Nanobody recognition of a HicA family toxin

The target is a type II toxin-antitoxin system HicA family toxin from Pelistega suis.

Target sequence: MSTIEKLYERLRKIPPPKDFKFEQLITLLTHFGCSLHEQRGGSSHKYFIFNSSRYGIVRLDMAKPHPSSNLKPYQIKAALLFINKYGII

Starting nanobody, numbered sequentially along the chain: EVQLVESGGGLVQAGGSLRLFCAASGFTFSIYGMAWLRQAPGKRREWVALINTFDRTEYADSVKDRFTISRDNAKNTVSLQMNSLKPEDTAIYFCARSFGRNFGLWGQGTQVTVSS

Predicted starting complex, target first:
Amino acid sequence: MSTIEKLYERLRKIPPPKDFKFEQLITLLTHFGCSLHEQRGGSSHKYFIFNSSRYGIVRLDMAKPHPSSNLKPYQIKAALLFINKYGII
Amino acid sequence: EVQLVESGGGLVQAGGSLRLFCAASGFTFSIYGMAWLRQAPGKRREWVALINTFDRTEYADSVKDRFTISRDNAKNTVSLQMNSLKPEDTAIYFCARSFGRNFGLWGQGTQVTVSS
């Protein structure tokens, strides 16, 4: 299995992983055509953009977790809903 | 060895029903979307139905409300229930897996022939 397949398999685990990093989500989503952006002024708030052929430009807002980069369970759930709704994977 | 094997094709009269099956092996089935495509003689292969890793389904307009895709992750199978069949549904039907927008694997296909 590729690194990307392993990341997606981990993201889908039940219960959600406690050590899935924000950087790993970047790697996964950018592989499938999302781009990462940040709000003007260098805030910790980020968003992913996907250009859906069916829905146009769509986005997922997410704050980078601190002090660790480990995603919270609600962030993993939000990422999975985004992937599902727009057919990103 | 990674494989998809389609079955269940045959000859059926218009208005009839047919159920296709796809058996998957050699990969982690649950992390892939699965699809049915079809190719009629002299035509391009066209997408028919998709089921994602969350069991959301999508259908081509030409088959919507007549065809139902389903998957069984425990058995590594995908099926396509085809009702109210029309001569225009005559084609070779292919099972495919998807990972994002890439159909990286499909089977040899199963023939469906719908007579009037």

All structures and binding effects described here are computed predictions, not measurements.

1. The first change, p.Arg56Tyr, replaces a CDR2 arginine that rests against target Asn84. It is predicted to be advantageous, and the variant becomes the current lead. Tyr56 lies against target Arg54, Lys85, Tyr86 and Gly87, while binder Asn52 gains a hydrogen bond to the backbone of target Ile89. A neutral ring probably suits this patch because it offers a broad surface without bringing positive charge near two basic residues.

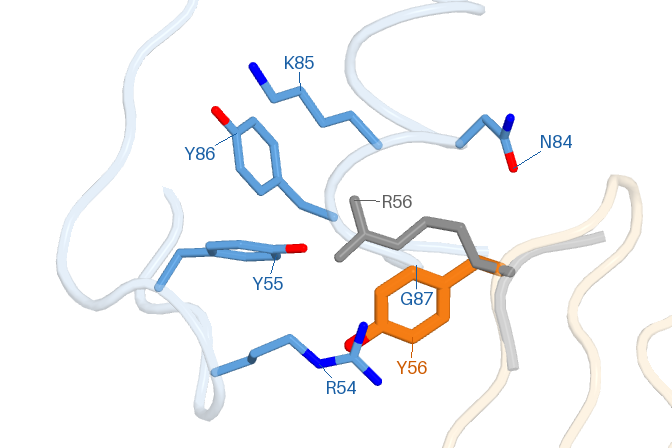
p.Arg56Tyr near target Arg54, Lys85 and Tyr86, with the old binder laid onto the new pose (old side chain gray, new orange, target residues blue). Here and below, any dashes link polar atoms that lie close in one sampled model; some don't hold up in repeat predictions, and the text doesn't count them.

2. In CDR1, p.Tyr32Lys removes a ring that lies against target Glu5 and hydrogen-bonds to it. The prediction is that this is damaging, so Tyr32 stays. Lysine forms a salt bridge with Glu5, but the binder loses hydrogen bonds to target Arg12 and Asn84 and a contact with Glu9. The charge pair apparently cannot make up for the ring and these other contacts.

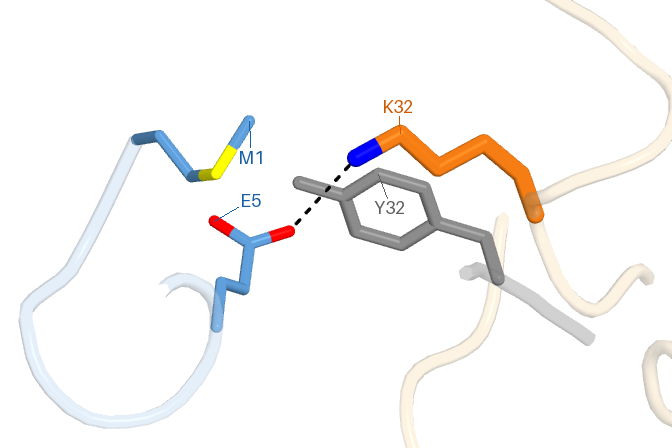
p.Tyr32Lys beside target Met1 and Glu5.

3. With p.Tyr56Asp, a short acid replaces the ring covering target Arg54, Lys85, Tyr86 and Gly87. This is predicted to be severely damaging and is not kept. No reliable bound arrangement emerges. Although aspartate complements the nearby positive charges, the result suggests that covering this patch matters more than matching its charge.

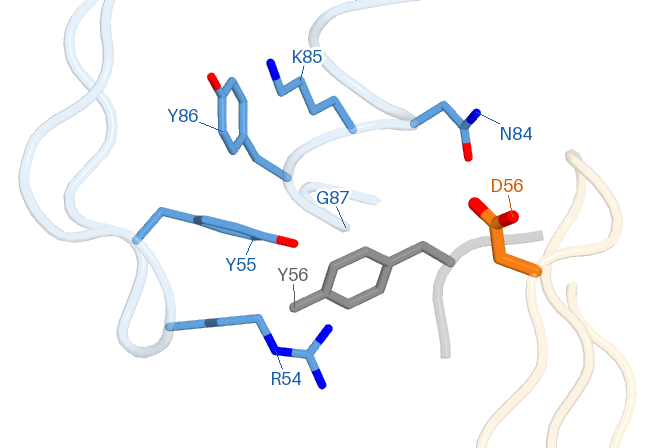
p.Tyr56Asp with target Arg54, Lys85, Tyr86 and Gly87.

4. The change p.Gly100Trp enlarges a CDR3 residue that only grazes target Phe32, Ile88 and Ile89. The variant is set aside, since the change is predicted to be highly damaging. The complex cannot be modelled with confidence. There may be no room for an indole, or the loop may need a backbone shape that glycine adopts most easily.

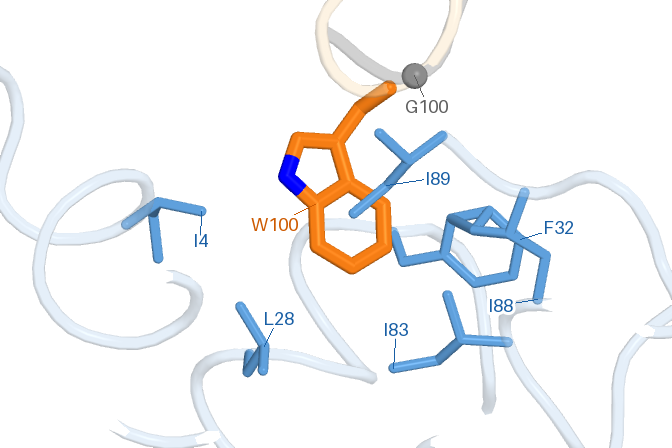
p.Gly100Trp near target Phe32, Ile88 and Ile89.

5. Next, p.Tyr32Trp exchanges the tyrosine hydrogen-bonded to target Glu5 for a larger aromatic residue. A damaging effect is predicted, and the current lead stands. Tryptophan still leans on Glu5 but makes no hydrogen bond, which suggests that the tyrosine hydroxyl contributes something ring surface alone does not.

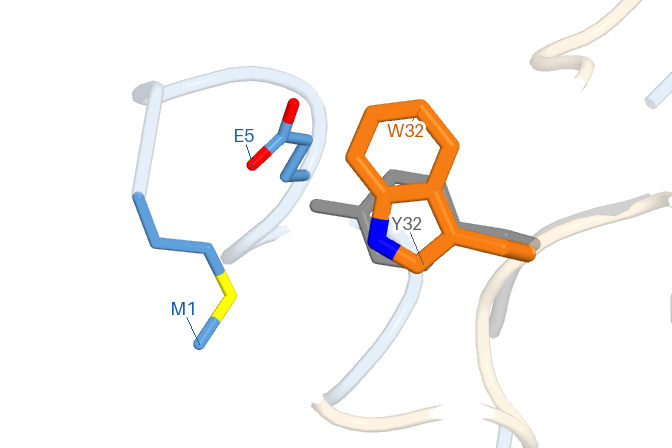
p.Tyr32Trp beside target Met1 and Glu5.

6. Through p.Tyr32Leu, the same partner of target Glu5 becomes aliphatic. This is predicted to be damaging, and tyrosine remains. Leucine hardly reaches Glu5, and CDR2 loses hydrogen bonds to target Asn84 and Arg12, along with some contact with Tyr8. Taken together, the replacements imply that tyrosine succeeds by combining a flat surface with a well-placed hydrogen-bond donor.

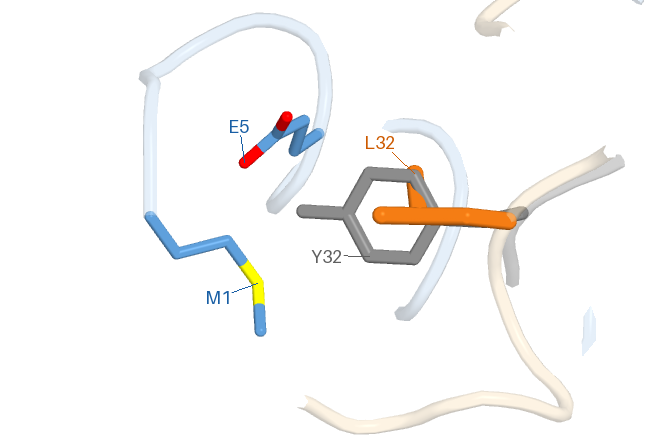
p.Tyr32Leu beside target Met1 and Glu5.

7. The change p.Thr28His alters a CDR1 residue in glancing contact with target Met1 and Glu9. It is predicted to be tolerated, with no clear gain, and is not carried forward. Histidine settles against Glu9 and hydrogen-bonds to it. If this bond lies at the exposed rim, it may do little more than replace one to water.

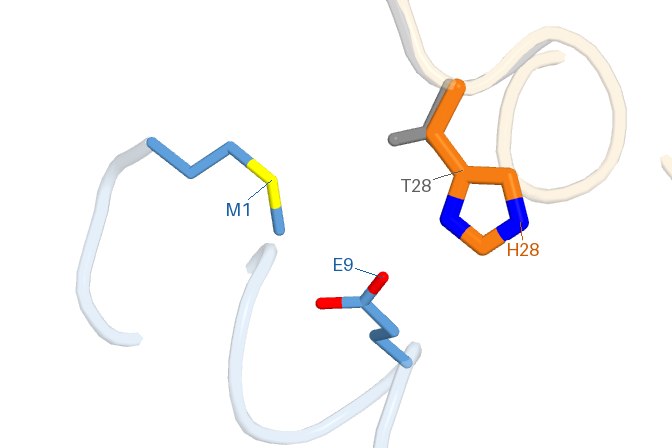
p.Thr28His near target Met1 and Glu9.

8. In p.Gly100Leu, a branched side chain is added where glycine brushes target Phe32, Ile88 and Ile89. Predicted to be severely damaging, the change is dropped. As with tryptophan, there is no dependable model of the complex. Hydrophobic neighbours do not guarantee a cavity, and tight space or backbone geometry could explain both results.

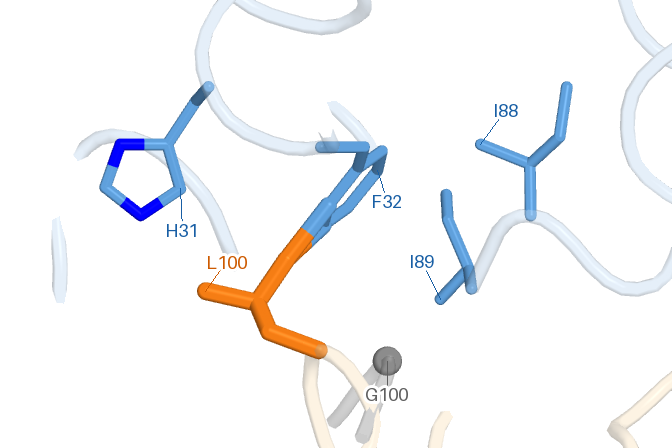
p.Gly100Leu near target His31, Phe32, Ile88 and Ile89.

9. Two changes come together, p.Ser30Arg and p.Tyr56Arg. The backbone of Ser30 hydrogen-bonds to target Arg12, and Tyr56 covers the patch around target Arg54. The pair is predicted to be highly damaging, and neither is retained. The backbone bond survives, but binder Arg30 now lies near target Arg12 and binder Arg56 near target Arg54, and CDR2 loses hydrogen bonds to target Asn84 and Ile89. Repulsion and loss of the ring are plausible causes, though the share of each change is unknown.

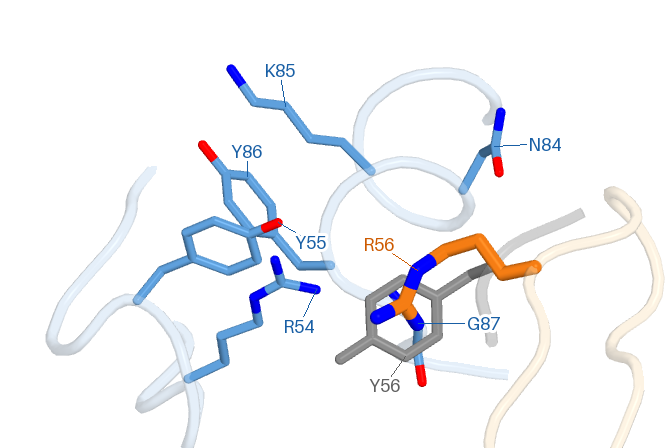
p.Tyr56Arg with target Arg54, Lys85, Tyr86 and Gly87.

10. In CDR2, p.Thr53Ala trims a residue that touches target Tyr8 and hydrogen-bonds to both Tyr8 and Arg12. The change is predicted to be advantageous and enters the current lead. Alanine makes no lasting contact, and binder Ser30 and Asn52 also lose hydrogen bonds. However, the backbone of binder Ile31 now bonds to target Tyr8, Ile31 meets Arg12, and binder Tyr32 meets Tyr8. The smaller residue may let CDR1 settle differently on this helix, although the contacts alone do not explain a net gain.

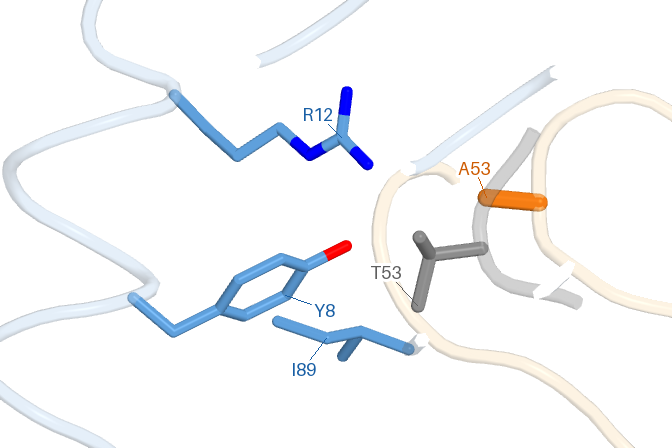
p.Thr53Ala near target Tyr8, Arg12 and Ile89.

11. This variant combines p.Asn52Arg with p.Ala53Thr. Beforehand, Asn52 hydrogen-bonds to the backbone of target Asn84, and Ala53 has no persistent partner. Together the changes are predicted to be advantageous, and both are adopted. Arg52 lies along target Gly87 and Ile89 and bonds to the Gly87 backbone. Thr53 regains its bonds to target Tyr8 and Arg12 and engages Ile89 through packing and hydrogen bonds, including one between backbones. CDR1 largely returns to its earlier contacts. Only Arg52 distinguishes this sequence from variant 1, so the advance over that design belongs to arginine, which probably helps CDR2 hold the target's C-terminus.

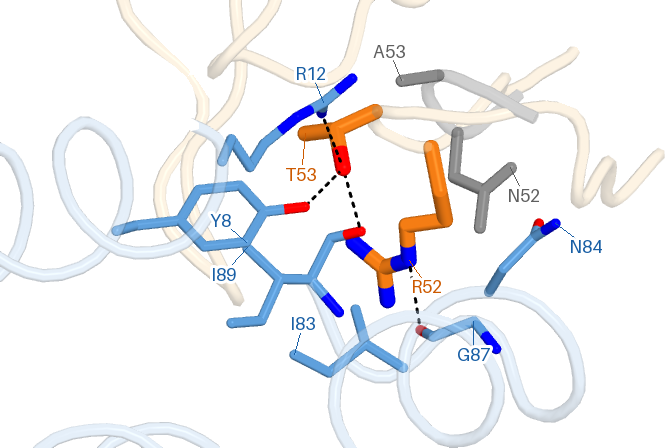
p.Asn52Arg and p.Ala53Thr with target Tyr8, Arg12, Gly87 and Ile89.

12. The change p.Thr53Arg lengthens the residue that links target Tyr8, Arg12 and Ile89. A severely damaging outcome is predicted, so threonine stays. The variant cannot be placed reliably on the target. Since both alanine and threonine are accommodated, arginine is probably too large here, and its charge may repel target Arg12.

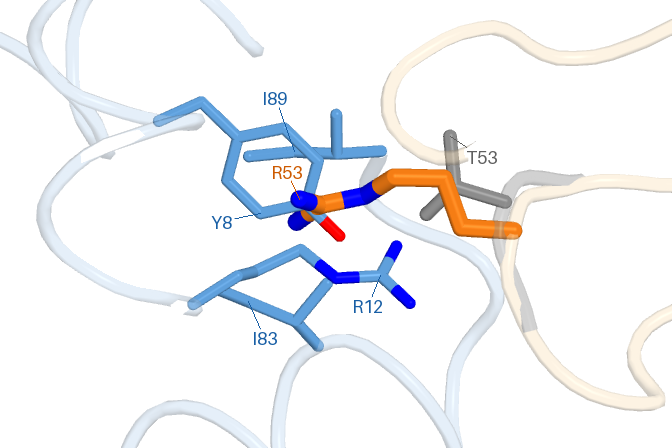
p.Thr53Arg near target Tyr8, Arg12 and Ile89, with the variant laid onto the earlier design's pose.

13. Four changes are made at once: p.Thr28Val, p.Ser30Leu, p.Thr57Val and p.Gly104Thr. In the current lead, Thr28 hydrogen-bonds to target Glu9, the backbones of Ser30 and Thr57 bond to target Arg12 and Arg54 respectively, and Gly104 makes no sustained contact. The set is predicted to be advantageous, and all four are carried forward. Val28 rests on Glu9, Leu30 adds side-chain contact with Arg12, both backbone bonds persist, and Thr104 still has no steady partner. Covering the hydrocarbon stems of charged target residues may help, but no single change can be credited.

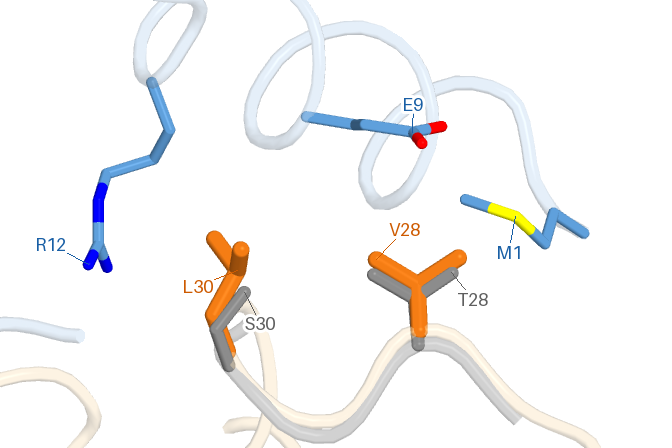
p.Thr28Val and p.Ser30Leu near target Met1, Glu9 and Arg12.

14. The next variant carries p.Leu30Gly, p.Arg52His, p.Phe99Tyr and p.Gly100Ile. On the target, Leu30 contacts Arg12, Arg52 contacts Gly87 and Ile89, Phe99 sits against Ile4, Glu5 and Phe32, and Gly100 skims Phe32. The combination is predicted to be highly damaging, leaving the current lead in place. Gly30 keeps only the backbone bond, and His52 bonds to the backbones of target Gly87 and Ile89 but no longer packs against Ile89. Tyr99 shifts to Ile89, while Ile100 meets target His31 and Phe32. Binder Arg101 gains hydrogen bonds, but Thr53 loses those to Ile89. Bulk at position 100 may displace its aromatic neighbour, although the four effects cannot be separated.

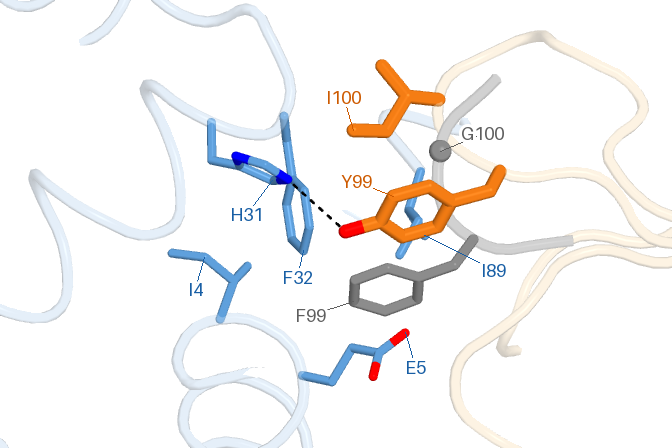
p.Phe99Tyr and p.Gly100Ile with target Ile4, Glu5, His31, Phe32 and Ile89.

15. With p.Leu30Phe, a ring replaces the leucine lying against target Arg12. The exchange is predicted to be tolerated, without a clear benefit, and leucine is kept. Phenylalanine preserves both the side-chain contact and the backbone hydrogen bond to Arg12, so either hydrophobic shape seems adequate.

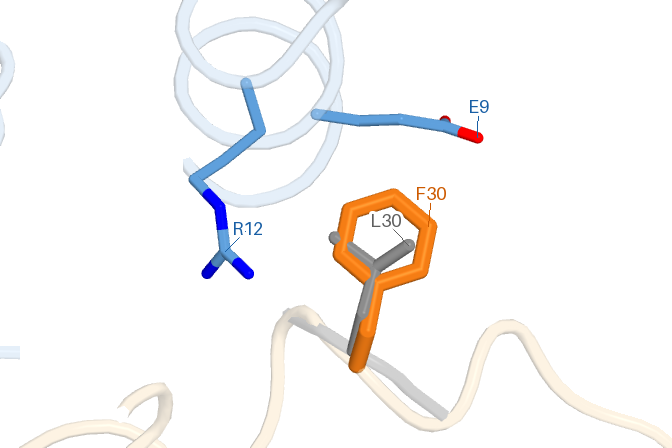
p.Leu30Phe beside target Glu9 and Arg12.

16. The change p.Phe54Tyr adds a hydroxyl to the CDR2 ring that contacts target Arg12, Leu80, Ile83 and Asn84. It too is predicted to be tolerated, and the current lead is unchanged. Tyrosine hydrogen-bonds to Arg12 and still touches Asn84, but loses Leu80 and Ile83. The polar gain and hydrophobic loss may roughly cancel.

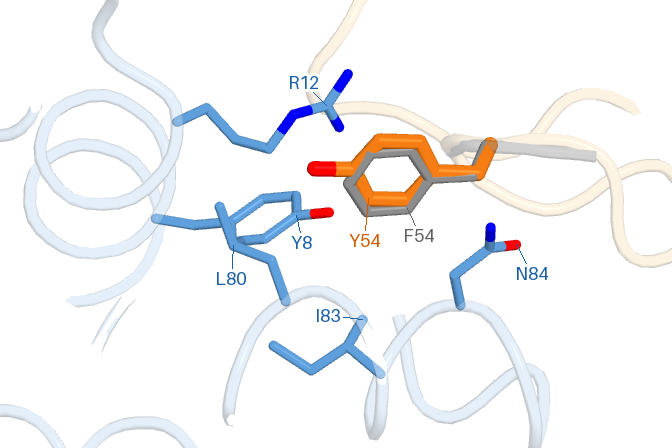
p.Phe54Tyr with target Arg12, Leu80, Ile83 and Asn84.

17. In CDR3, p.Phe99Thr removes the ring seated against target Ile4, Glu5 and Phe32. This is predicted to be severely damaging and is not adopted. No trustworthy complex is obtained. A small polar side chain presumably cannot fill this largely hydrophobic site, which points to Phe99 as an anchor.

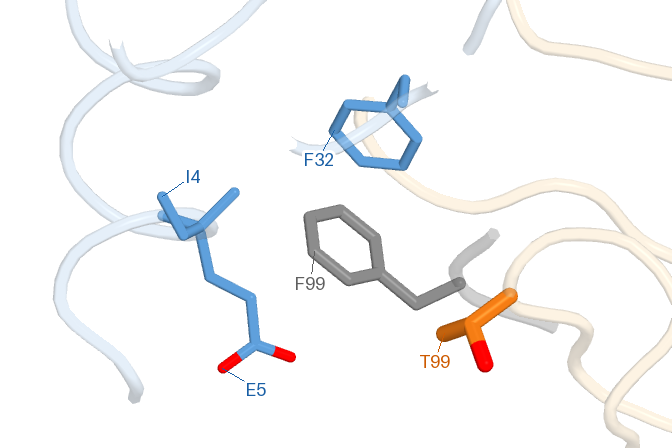
p.Phe99Thr near target Ile4, Glu5 and Phe32, with the variant laid onto the earlier design's pose.

The best design is variant 13, which differs from the start by p.Thr28Val, p.Ser30Leu, p.Asn52Arg, p.Arg56Tyr, p.Thr57Val and p.Gly104Thr. Its interface is modelled with confidence, and its predicted binding is far better than that of the starting nanobody.

Final sequence: EVQLVESGGGLVQAGGSLRLFCAASGFVFLIYGMAWLRQAPGKRREWVALIRTFDYVEYADSVKDRFTISRDNAKNTVSLQMNSLKPEDTAIYFCARSFGRNFTLWGQGTQVTVSS

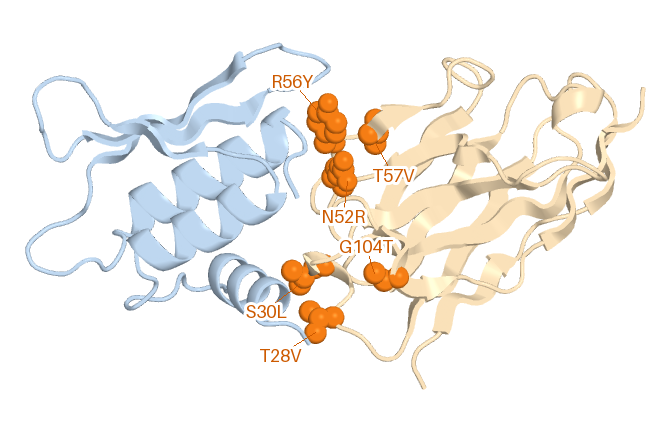
The final complex, with the target pale blue, the binder pale orange and side chains that differ from the start as orange spheres.

The predictions favor a binder that spans the target's N-terminal helix and C-terminal end, using aromatic residues at key points. These are Phe99 against target Ile4, Glu5 and Phe32, Tyr32 hydrogen-bonded to target Glu5, and Tyr56 across target Arg54 and Lys85 to Gly87. Binder position 54 accepts phenylalanine or tyrosine near target Arg12 and Asn84.

Arginine is favored at binder position 52, where it reaches target Gly87 and Ile89. Position 53 should be small: alanine is preferred alongside Asn52, while threonine serves alongside Arg52 in the best design. In CDR1, Ile31 lies along the target helix, and leucine or phenylalanine at position 30 covers target Arg12.

The predictions argue against bulky replacements for binder Gly100, a small polar residue at 99, either charge at 56, and positive charge close to target Arg12. A new salt bridge or hydrogen bond brings no predicted gain here when it comes at the cost of close packing.